The target is the bacterial RsbT co-antagonist protein RsbRD N-terminal domain-containing protein.

Target sequence: MKLKDWFEHWGLTKIKLTAGFFESEWQAQTADQDAAWELYVELLTRIVTQPLPDRDGDEQAALNSVHSLFGITREILRRQGRNCEQFSKVAIVVLNQIVRPFTAKWHKLALAGAFDQPERCREFRAELKTLQLDLLIYAKALAAIAQVEDLTAAAFDDPAGR

Starting minibinder sequence: SKKELLEILLEQAKKYKEKFIETGDKEVYRELATYIFDNYVKYLGDEEMFSVMQDYLLYDPFELDSEEVLEKFNELIEFVEKFIEKNQ

Predicted complex (target, then binder):
């Protein structure tokens, strides 16, 4: 299948499907399945895919968790090596089109003291919730690549699959 | 062509590096990452070219101090220069 068809199937609607790269043939290999499994596990266990804790400083901890997706992805690619090319195509798109716009905005705002302001905390939490929905869709897509049962139990997954 | 696009990338990377040196603003890293992704994503499948461009796109400047950001600009520029020379 084409890479763009894969993104459209999963409903990752924030992805800009430009010609060229997204028209390339895409089919996961064994190394891609292994890489997808590792990232799926990391996503399931991170605050980035779970409700925010009720403790003070929750916003900064959540932002740090989102930022960690860059390093986590790099480590997976380093361990799995050059054979996980199909996984890395997907991961680079998600990191650069979904994650980075969020981290760019909130890194600057956090440095300016945004998390000391209740209105900014509410805004952050609303935007984080939107990001978390996309990351849960991503986690489901990774589980499918890895050929494992999806354990997210997300109430907002495929309505046709009810 | 591929060579022409890479020469343009080299020019842009140098411009963004100069902007970072002048301002100290780590957002410049993200601006270049966006520019690279939008204009050069098709090269992400080219093994030789991909390794340094992929590395650049897999970092966020939140993780890096200013010296490390500058190092990432220099690494990208050096790789693109070497790739252009190798493929003349």
């Amino acid at each position: 299948m084409k890479l763009k068809d894969w993104f459209e199937h999963w409903g990752l609607t924030k992805i800009k499907l430009t010609a060229g790269f997204f028209e390339s043939e895409w089919q996961a290999q064994t190394a891609d399945q292994d890489a997808a499994w590792e990232l799926y596990v990391e996503l399931l266990t991170r605050i980035v895919t779970q409700p925010l804790p009720d403790r003070d400083g929750d916003e900064q901890a959540a932002l740090n968790s989102v930022h960690s997706l860059f390093g986590i992805t790099r480590e997976i690619l380093r361990r799995q090596g050059r054979n996980c090319e199909q996984f890395s195509k997907v991961a680079i798109v998600v990191l650069n089109q979904i994650v980075r716009p969020f981290t760019a905005k909130w890194h600057k705002l956090a440095l300016a003291g945004a998390f000391d302001q209740p209105e900014r905390c509410r805004e952050f939490r609303a935007e984080l919730k939107t990001l978390q929905l996309d990351l849960l869709i991503y986690a489901k897509a990774l589980a499918a690549i890895a050929q494992v049962e999806d354990l997210t139990a997300a109430a907002f997954d495929d309505p046709a699959g009810r | 062509s591929k060579k022409e696009l890479l020469e343009i990338l080299l020019e842009q990377a140098k411009k963004y590096k100069e902007k970072f040196i002048e301002t100290g603003d780590k957002e410049v890293y993200r601006e270049l990452a966006t520019y690279i992704f939008d204009n050069y994503v098709k090269y992400l499948g080219d093994e030789e070219m991909f390794s340094v461009m992929q590395d650049y796109l897999l970092y966020d400047p939140f993780e890096l101090d200013s010296e490390e950001v500058l190092e990432k600009f220099n690494e990208l520029i050096e790789f693109v220069e070497k790739f252009i020379e190798k493929n003349q």

Every structure here is predicted, and every verdict on binding is computed from those models rather than measured.

## Variant 1: A33E+Y56K

The binder's Ala33, in helix 2, rests against target Arg100, which its Tyr56, in helix 3, only grazes. What is the net effect on binding when the starting design is altered to give A33E+Y56K?

Prediction: A large net loss. The model can no longer place the binder reliably, and the starting design remains the incumbent. Glutamate might seem a natural partner for arginine, but it may not fit where alanine sits. Lysine could also be repelled by Arg100, and the two effects cannot be separated.

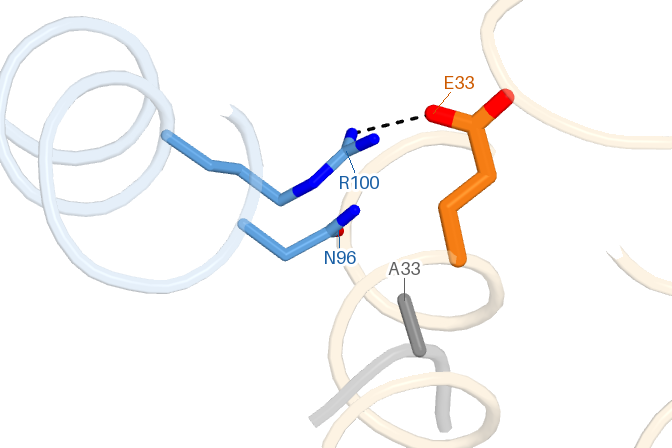
A33E beside target Asn96 and Arg100, with the old side chain in gray, the new one in orange and target residues in blue. In every panel, a dashed line is a polar contact in that particular model; the text follows the consensus of the predictions, so the two can differ.

## Variant 2: E27N+F62T

Glu27, in binder helix 2, lies against target Lys108, while the binder's loop residue Phe62 touches target His67 and His107. How would you describe the impact of E27N+F62T on binding?

Prediction: Positive, most likely. Asn27 hydrogen-bonds to the backbone of target Ala104 and touches His107, while Thr62 stays against His67 and hydrogen-bonds to it. Compact polar groups may suit this patch, though either swap could account for the gain. Both are carried forward.

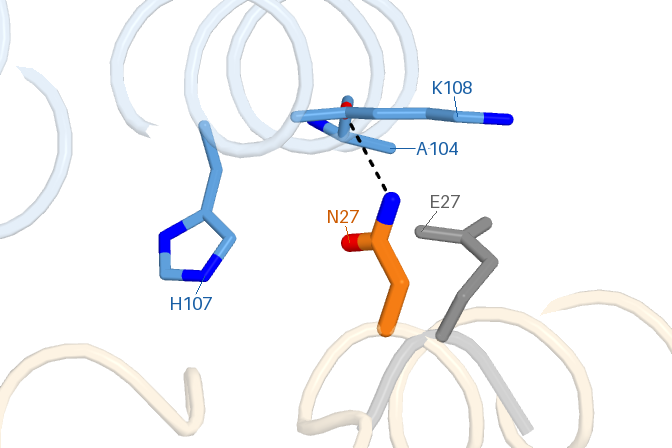
E27N with target Ala104, His107 and Lys108.

## Variant 3: L58E

Leu58, in binder helix 3, nestles against target Arg74 and Leu77, and its backbone hydrogen-bonds to Arg74. What is the expected affinity change for L58E?

Prediction: A large decrease. No dependable bound arrangement emerges, and the incumbent stays. Despite the nearby arginine, this site probably calls for a nonpolar side chain, since a carboxylate pressed against Leu77 would shed water with little compensation.

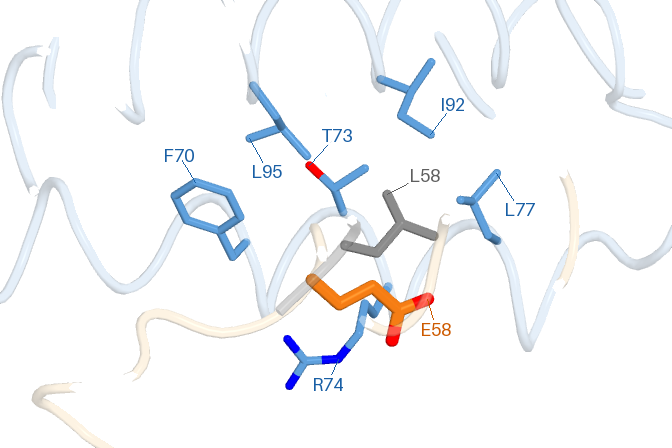
L58E laid onto the incumbent's pose, near target Phe70, Arg74, Leu77 and Ile92.

## Variant 4: F50K

Phe50, in binder helix 3, leans on target Ile92. In which direction does F50K shift affinity for the target?

Prediction: Upward; affinity likely rises. Lys50 forms a salt bridge with target Glu85. Elsewhere, binder Phe37 gains contact with target Ile92, and binder Val41 with target Phe21. The charge pair may contribute, but removing a bulky ring may simply let helix 2 settle closer. F50K joins the incumbent.

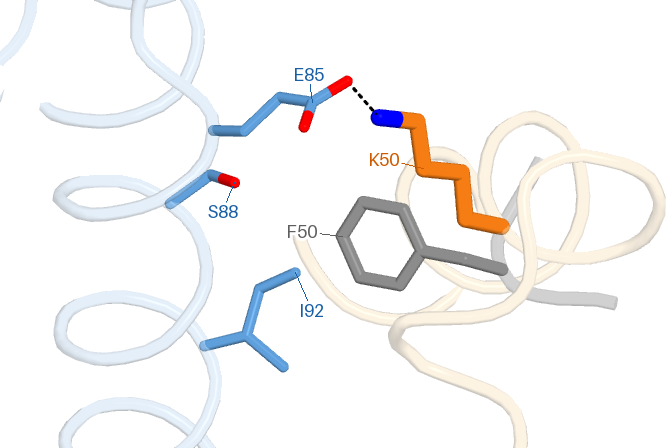
F50K with target Glu85, Ser88 and Ile92.

## Variant 5: A33R

The binder's Ala33 presents just a methyl group to target Arg100. Would A33R make the binder better?

Prediction: Probably not; it looks far worse. The model finds no convincing complex, so Ala33 stays. Arginine is both long and positive, and it could crowd the interface, repel Arg100 or do both. A shortage of room would also fit the result for the variant containing Glu33.

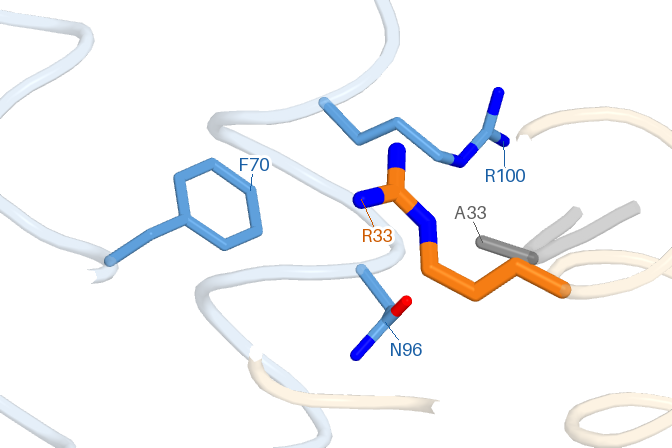
A33R with target Phe70, Asn96 and Arg100.

## Variant 6: E47D+Q54T

The binder's loop residue Glu47 forms a salt bridge with target Arg82 but also sits near the like charge of target Glu85. Gln54, in binder helix 3, touches target Ile92. Does E47D+Q54T compromise binding?

Prediction: No, binding is expected to stay about the same. The shorter Asp47 has no lasting target contact, while Thr54 still meets Ile92. Losing an attraction and a repulsion together may balance out, and threonine seems able to stand in for glutamine. Neither swap is kept.

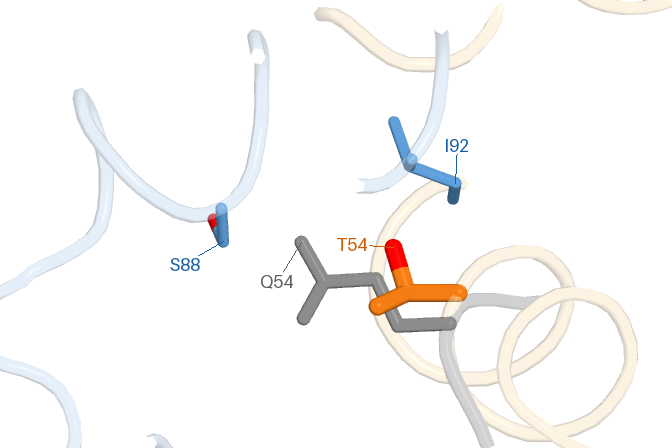
Q54T with target Ser88 and Ile92.

## Variant 7: N27S

The binder's Asn27 hydrogen-bonds to the backbone of target Ala104 and lies against both that residue and target His107. What is the net effect of N27S on binding?

Prediction: A net loss. Ser27 makes no persistent contact, and binder Arg30 also loses its packing against target Arg100. Serine can form hydrogen bonds, but it is probably too short to span this gap. The incumbent keeps Asn27.

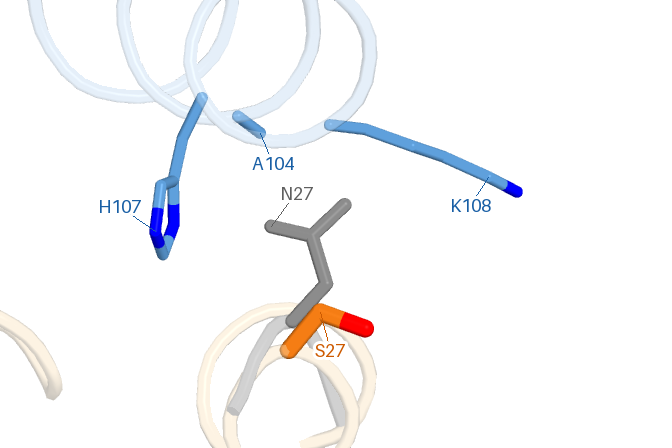
N27S with target Ala104, His107 and Lys108.

## Variant 8: L57P

Leu57, in binder helix 3, touches target Ile92 and Asn96, and its backbone hydrogen-bonds to target Asn96 and Arg100. How would you describe the impact of L57P on binding?

Prediction: Strongly negative, most likely. Pro57 retains only the backbone bond to Arg100, the binder shifts on the target, and binder Arg30 no longer rests against Arg100. Proline lacks an amide hydrogen and constrains the chain, so it plausibly distorts a stretch of helix whose backbone is itself part of the interface. Leu57 stays.

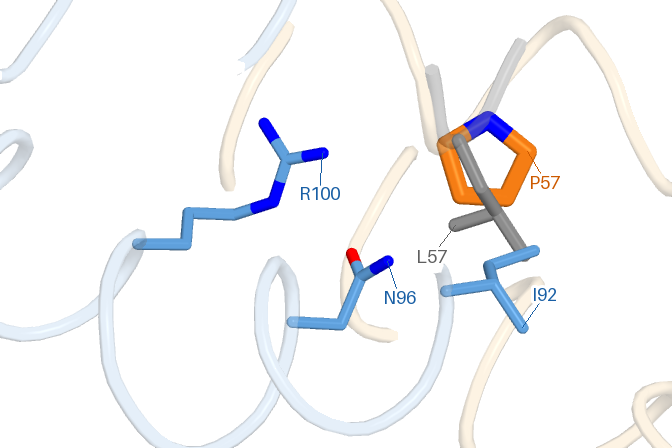
L57P with target Ile92, Asn96 and Arg100.

## Variant 9: A33W+L58S

Binder Ala33 sits against target Arg100, and binder Leu58 against target Arg74 and Leu77. What is the expected affinity change for A33W+L58S?

Prediction: A large decrease. The binder has no trustworthy placement, and the incumbent stands. Tryptophan may overfill the space at position 33, while serine may leave the nonpolar patch at position 58 uncovered. Both readings agree with the earlier single swaps, but this pair cannot show how the loss is shared.

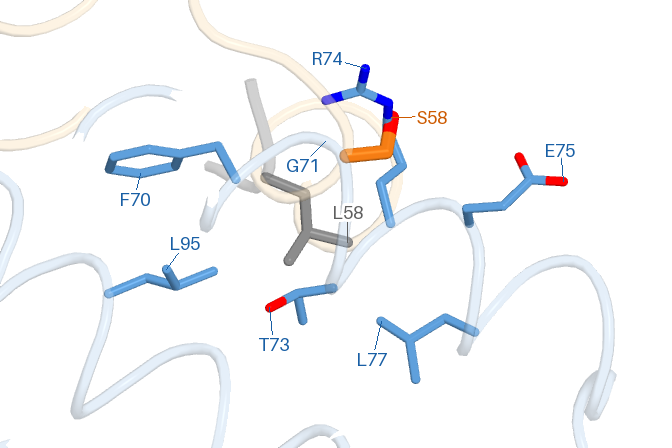
L58S laid onto the incumbent's pose, near target Thr73, Arg74, Leu77 and Leu95.

## Variant 10: Y59I+K72L

The binder's loop residue Tyr59 lies against target Arg74 and hydrogen-bonds to it, while its backbone bonds to target Arg100. Lys72, in binder helix 4, has no regular partner on the target. In which direction does Y59I+K72L shift affinity?

Prediction: Downward; affinity likely drops steeply. The model settles on no clear binding mode, and both swaps are dropped. Y59I is the likelier cause, because isoleucine offers arginine neither an aromatic face nor a hydroxyl. An effect of K72L on the binder's own fold cannot be excluded.

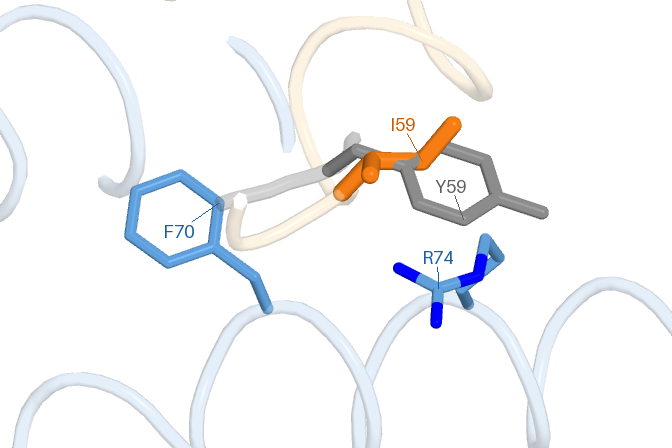
Y59I laid onto the incumbent's pose, beside target Phe70 and Arg74.

## Variant 11: L44I+T62Y

Leu44, in binder helix 2, touches target Phe21 and Ile92, and binder Thr62 touches and hydrogen-bonds to target His67. Would L44I+T62Y make the binder better?

Prediction: Probably not; it looks unchanged. Ile44 keeps only Phe21. Tyr62 hydrogen-bonds to target Gln60 and Asn64 and spreads over target Leu63, Asn64, His67 and His107.

Elsewhere, binder Asp25 gains a salt bridge with target Lys108, binder Arg30 comes near the like charge of target Arg100, and binder Asp60 trades packing against His67 for a hydrogen bond. Gains and costs may cancel, so a wider footprint need not improve a design. The incumbent stays.

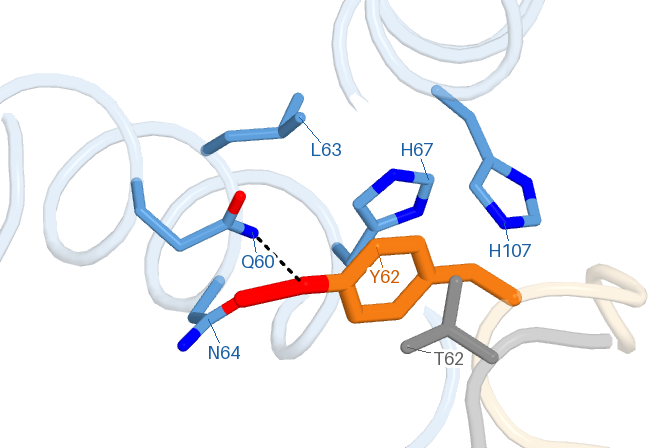
T62Y with target Gln60, Leu63, Asn64, His67 and His107.

## Variant 12: K50L

The binder's Lys50 forms a salt bridge with target Glu85. Does K50L compromise binding?

Prediction: No, modelled binding is intact. Leu50 gives up the salt bridge and only brushes target Ile92, so the charge pair appears dispensable. This suggests that F50K owes its advantage more to the departure of phenylalanine than to the arrival of a charge. With nothing gained, the incumbent keeps Lys50.

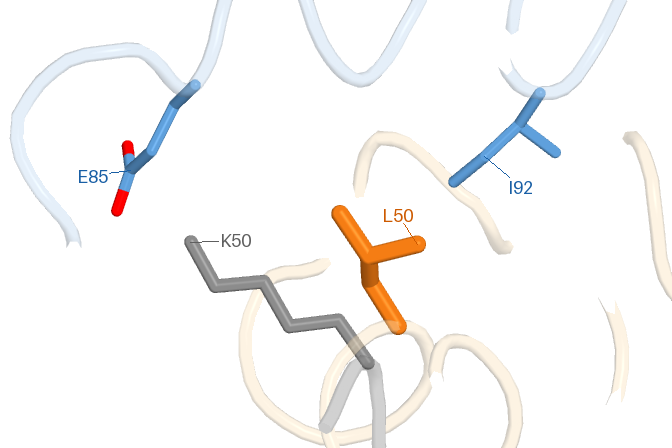
K50L with target Glu85 and Ile92.

## Variant 13: R30N

Arg30, in binder helix 2, stretches across target Arg100, Thr103, Ala104 and His107, hydrogen-bonding to the histidine. What is the net effect on binding when the incumbent takes on R30N?

Prediction: A net gain. Asn30 hydrogen-bonds to Arg100 and touches both it and Ala104, while binder Asp60 gains a hydrogen bond to target His67. The smaller residue covers less of the target, but it probably helps by replacing a positive charge beside Arg100 with a neutral partner. R30N is carried forward.

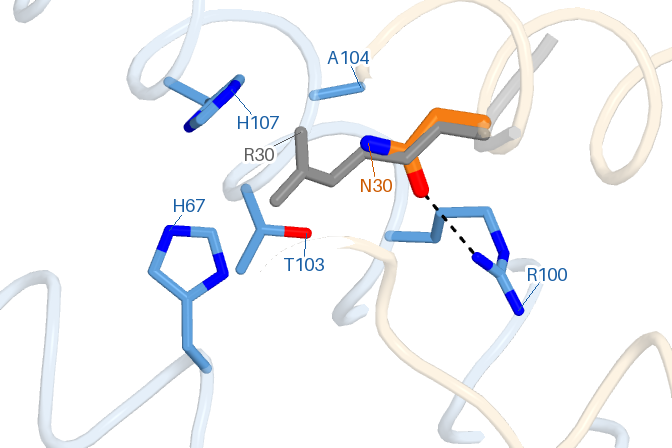
R30N with target His67, Arg100, Thr103, Ala104 and His107.

## Variant 14: L58M

In the incumbent, binder Leu58 touches target Arg74, Leu77 and Ile92, with its backbone bonded to Arg74. How would you describe the impact of L58M on binding?

Prediction: Negligible, most likely. Met58 keeps the backbone bond and lies against target Thr73, Arg74, Ile92 and Leu95, although binder Asn27 loses its bond to target Ala104. Set beside L58E, this suggests that a nonpolar chain of about this size matters more than its exact shape. Leu58 is retained.

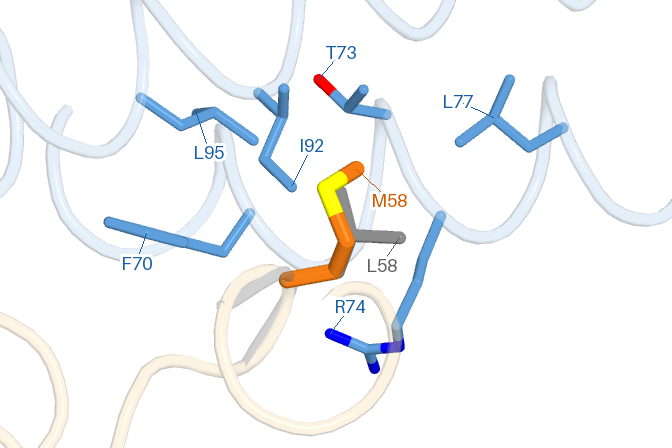
L58M with target Thr73, Arg74, Leu77, Ile92 and Leu95.

## Variant 15: L57K+E63L

Binder Leu57 rests on target Asn96 and makes backbone hydrogen bonds to it and to target Arg100. The binder's loop residue Glu63 forms a salt bridge with target Arg74. What is the expected affinity change for L57K+E63L?

Prediction: A large decrease. No credible docked structure results, and the incumbent stands. Lysine brings a positive charge near Arg100, and leucine removes a negative partner for Arg74. Both plausibly make the binder a poorer match for these arginines, but neither is tested alone.

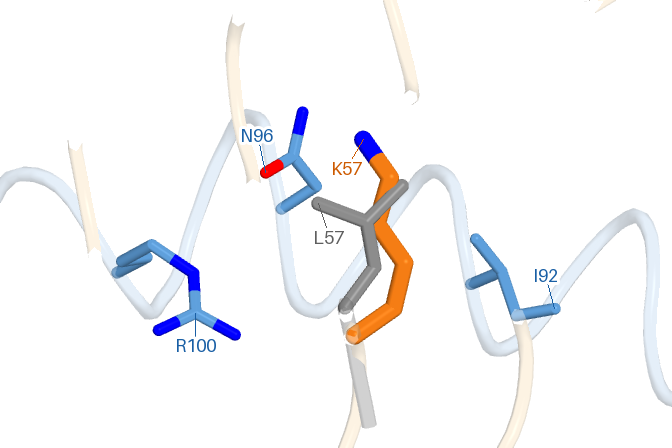
L57K with target Ile92, Asn96 and Arg100.

## Variant 16: L57M+D60N

Binder Leu57 touches target Asn96 and bonds through its backbone to Asn96 and Arg100. The binder's loop residue Asp60 hydrogen-bonds to target His67 and touches both it and target Phe70. In which direction does L57M+D60N shift affinity?

Prediction: Downward; affinity likely drops. Met57 reproduces leucine's contacts. Asn60 still touches His67 and Phe70 but hydrogen-bonds to target Thr103 instead, and binder Asn27 loses its bond to target Ala104. Removing a negative charge near the target's arginines is a reasonable explanation, though methionine may share the responsibility. Neither swap is kept.

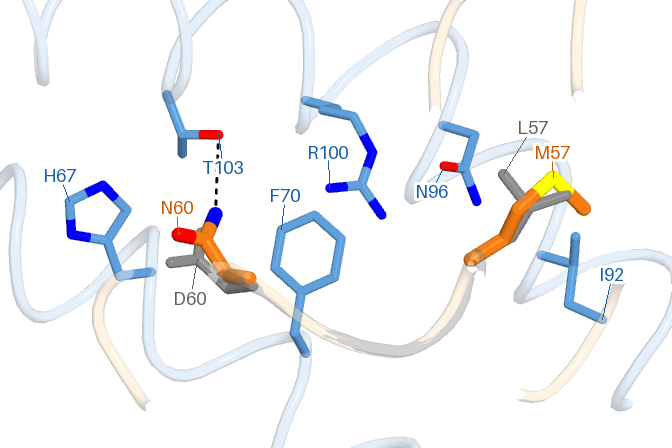
L57M+D60N with target His67, Phe70, Asn96, Arg100 and Thr103.

## The overall best design

The best design in the series carries E27N+R30N+F50K+F62T. It is predicted to bind far better than the starting design, and its interface is modelled with confidence.

Final sequence: SKKELLEILLEQAKKYKEKFIETGDKNVYNELATYIFDNYVKYLGDEEMKSVMQDYLLYDPTELDSEEVLEKFNELIEFVEKFIEKNQ

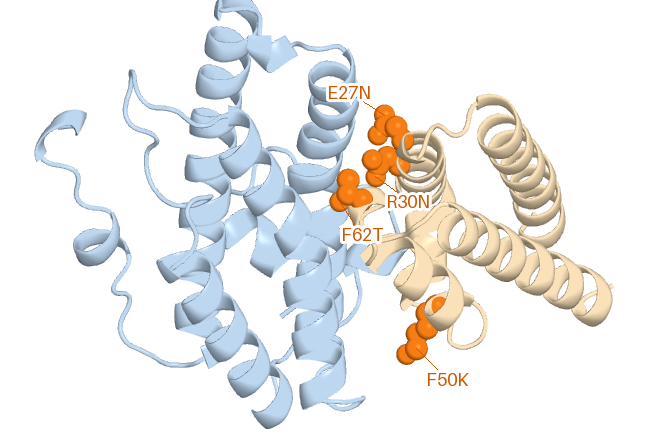
The whole final complex, with the target in pale blue, the binder in pale orange and the side chains that differ from the start as orange spheres.

## What this target wants from a binder

The predictions favor an interface built around target Arg74 and Arg100 and carried largely by binder positions 57 to 60. Position 57 needs a helix-compatible residue, such as leucine, that preserves the backbone bonds to target Asn96 and Arg100. Position 58 suits leucine or methionine. Tyrosine at 59 and acidic residues at 60 and 63 also appear worth keeping, though that evidence comes from paired swaps.

Along binder helix 2, the models favor asparagine at 27 and 30 and the small alanine at 33. Farther on, the binder's untested Phe37 meets target Val93, Asn96 and Gln97, while its Val41 and Leu44 cover target Phe21. Binder position 50 does about equally well with lysine or leucine, and positions 44, 47, 54 and 62 tolerate the paired swaps of variants 6 and 11.

The predictions disfavor bulk at binder position 33, phenylalanine at 50, proline at 57, a carboxylate at 58 and a side chain too short to reach from 27. They also suggest keeping positive charge away from target Arg100.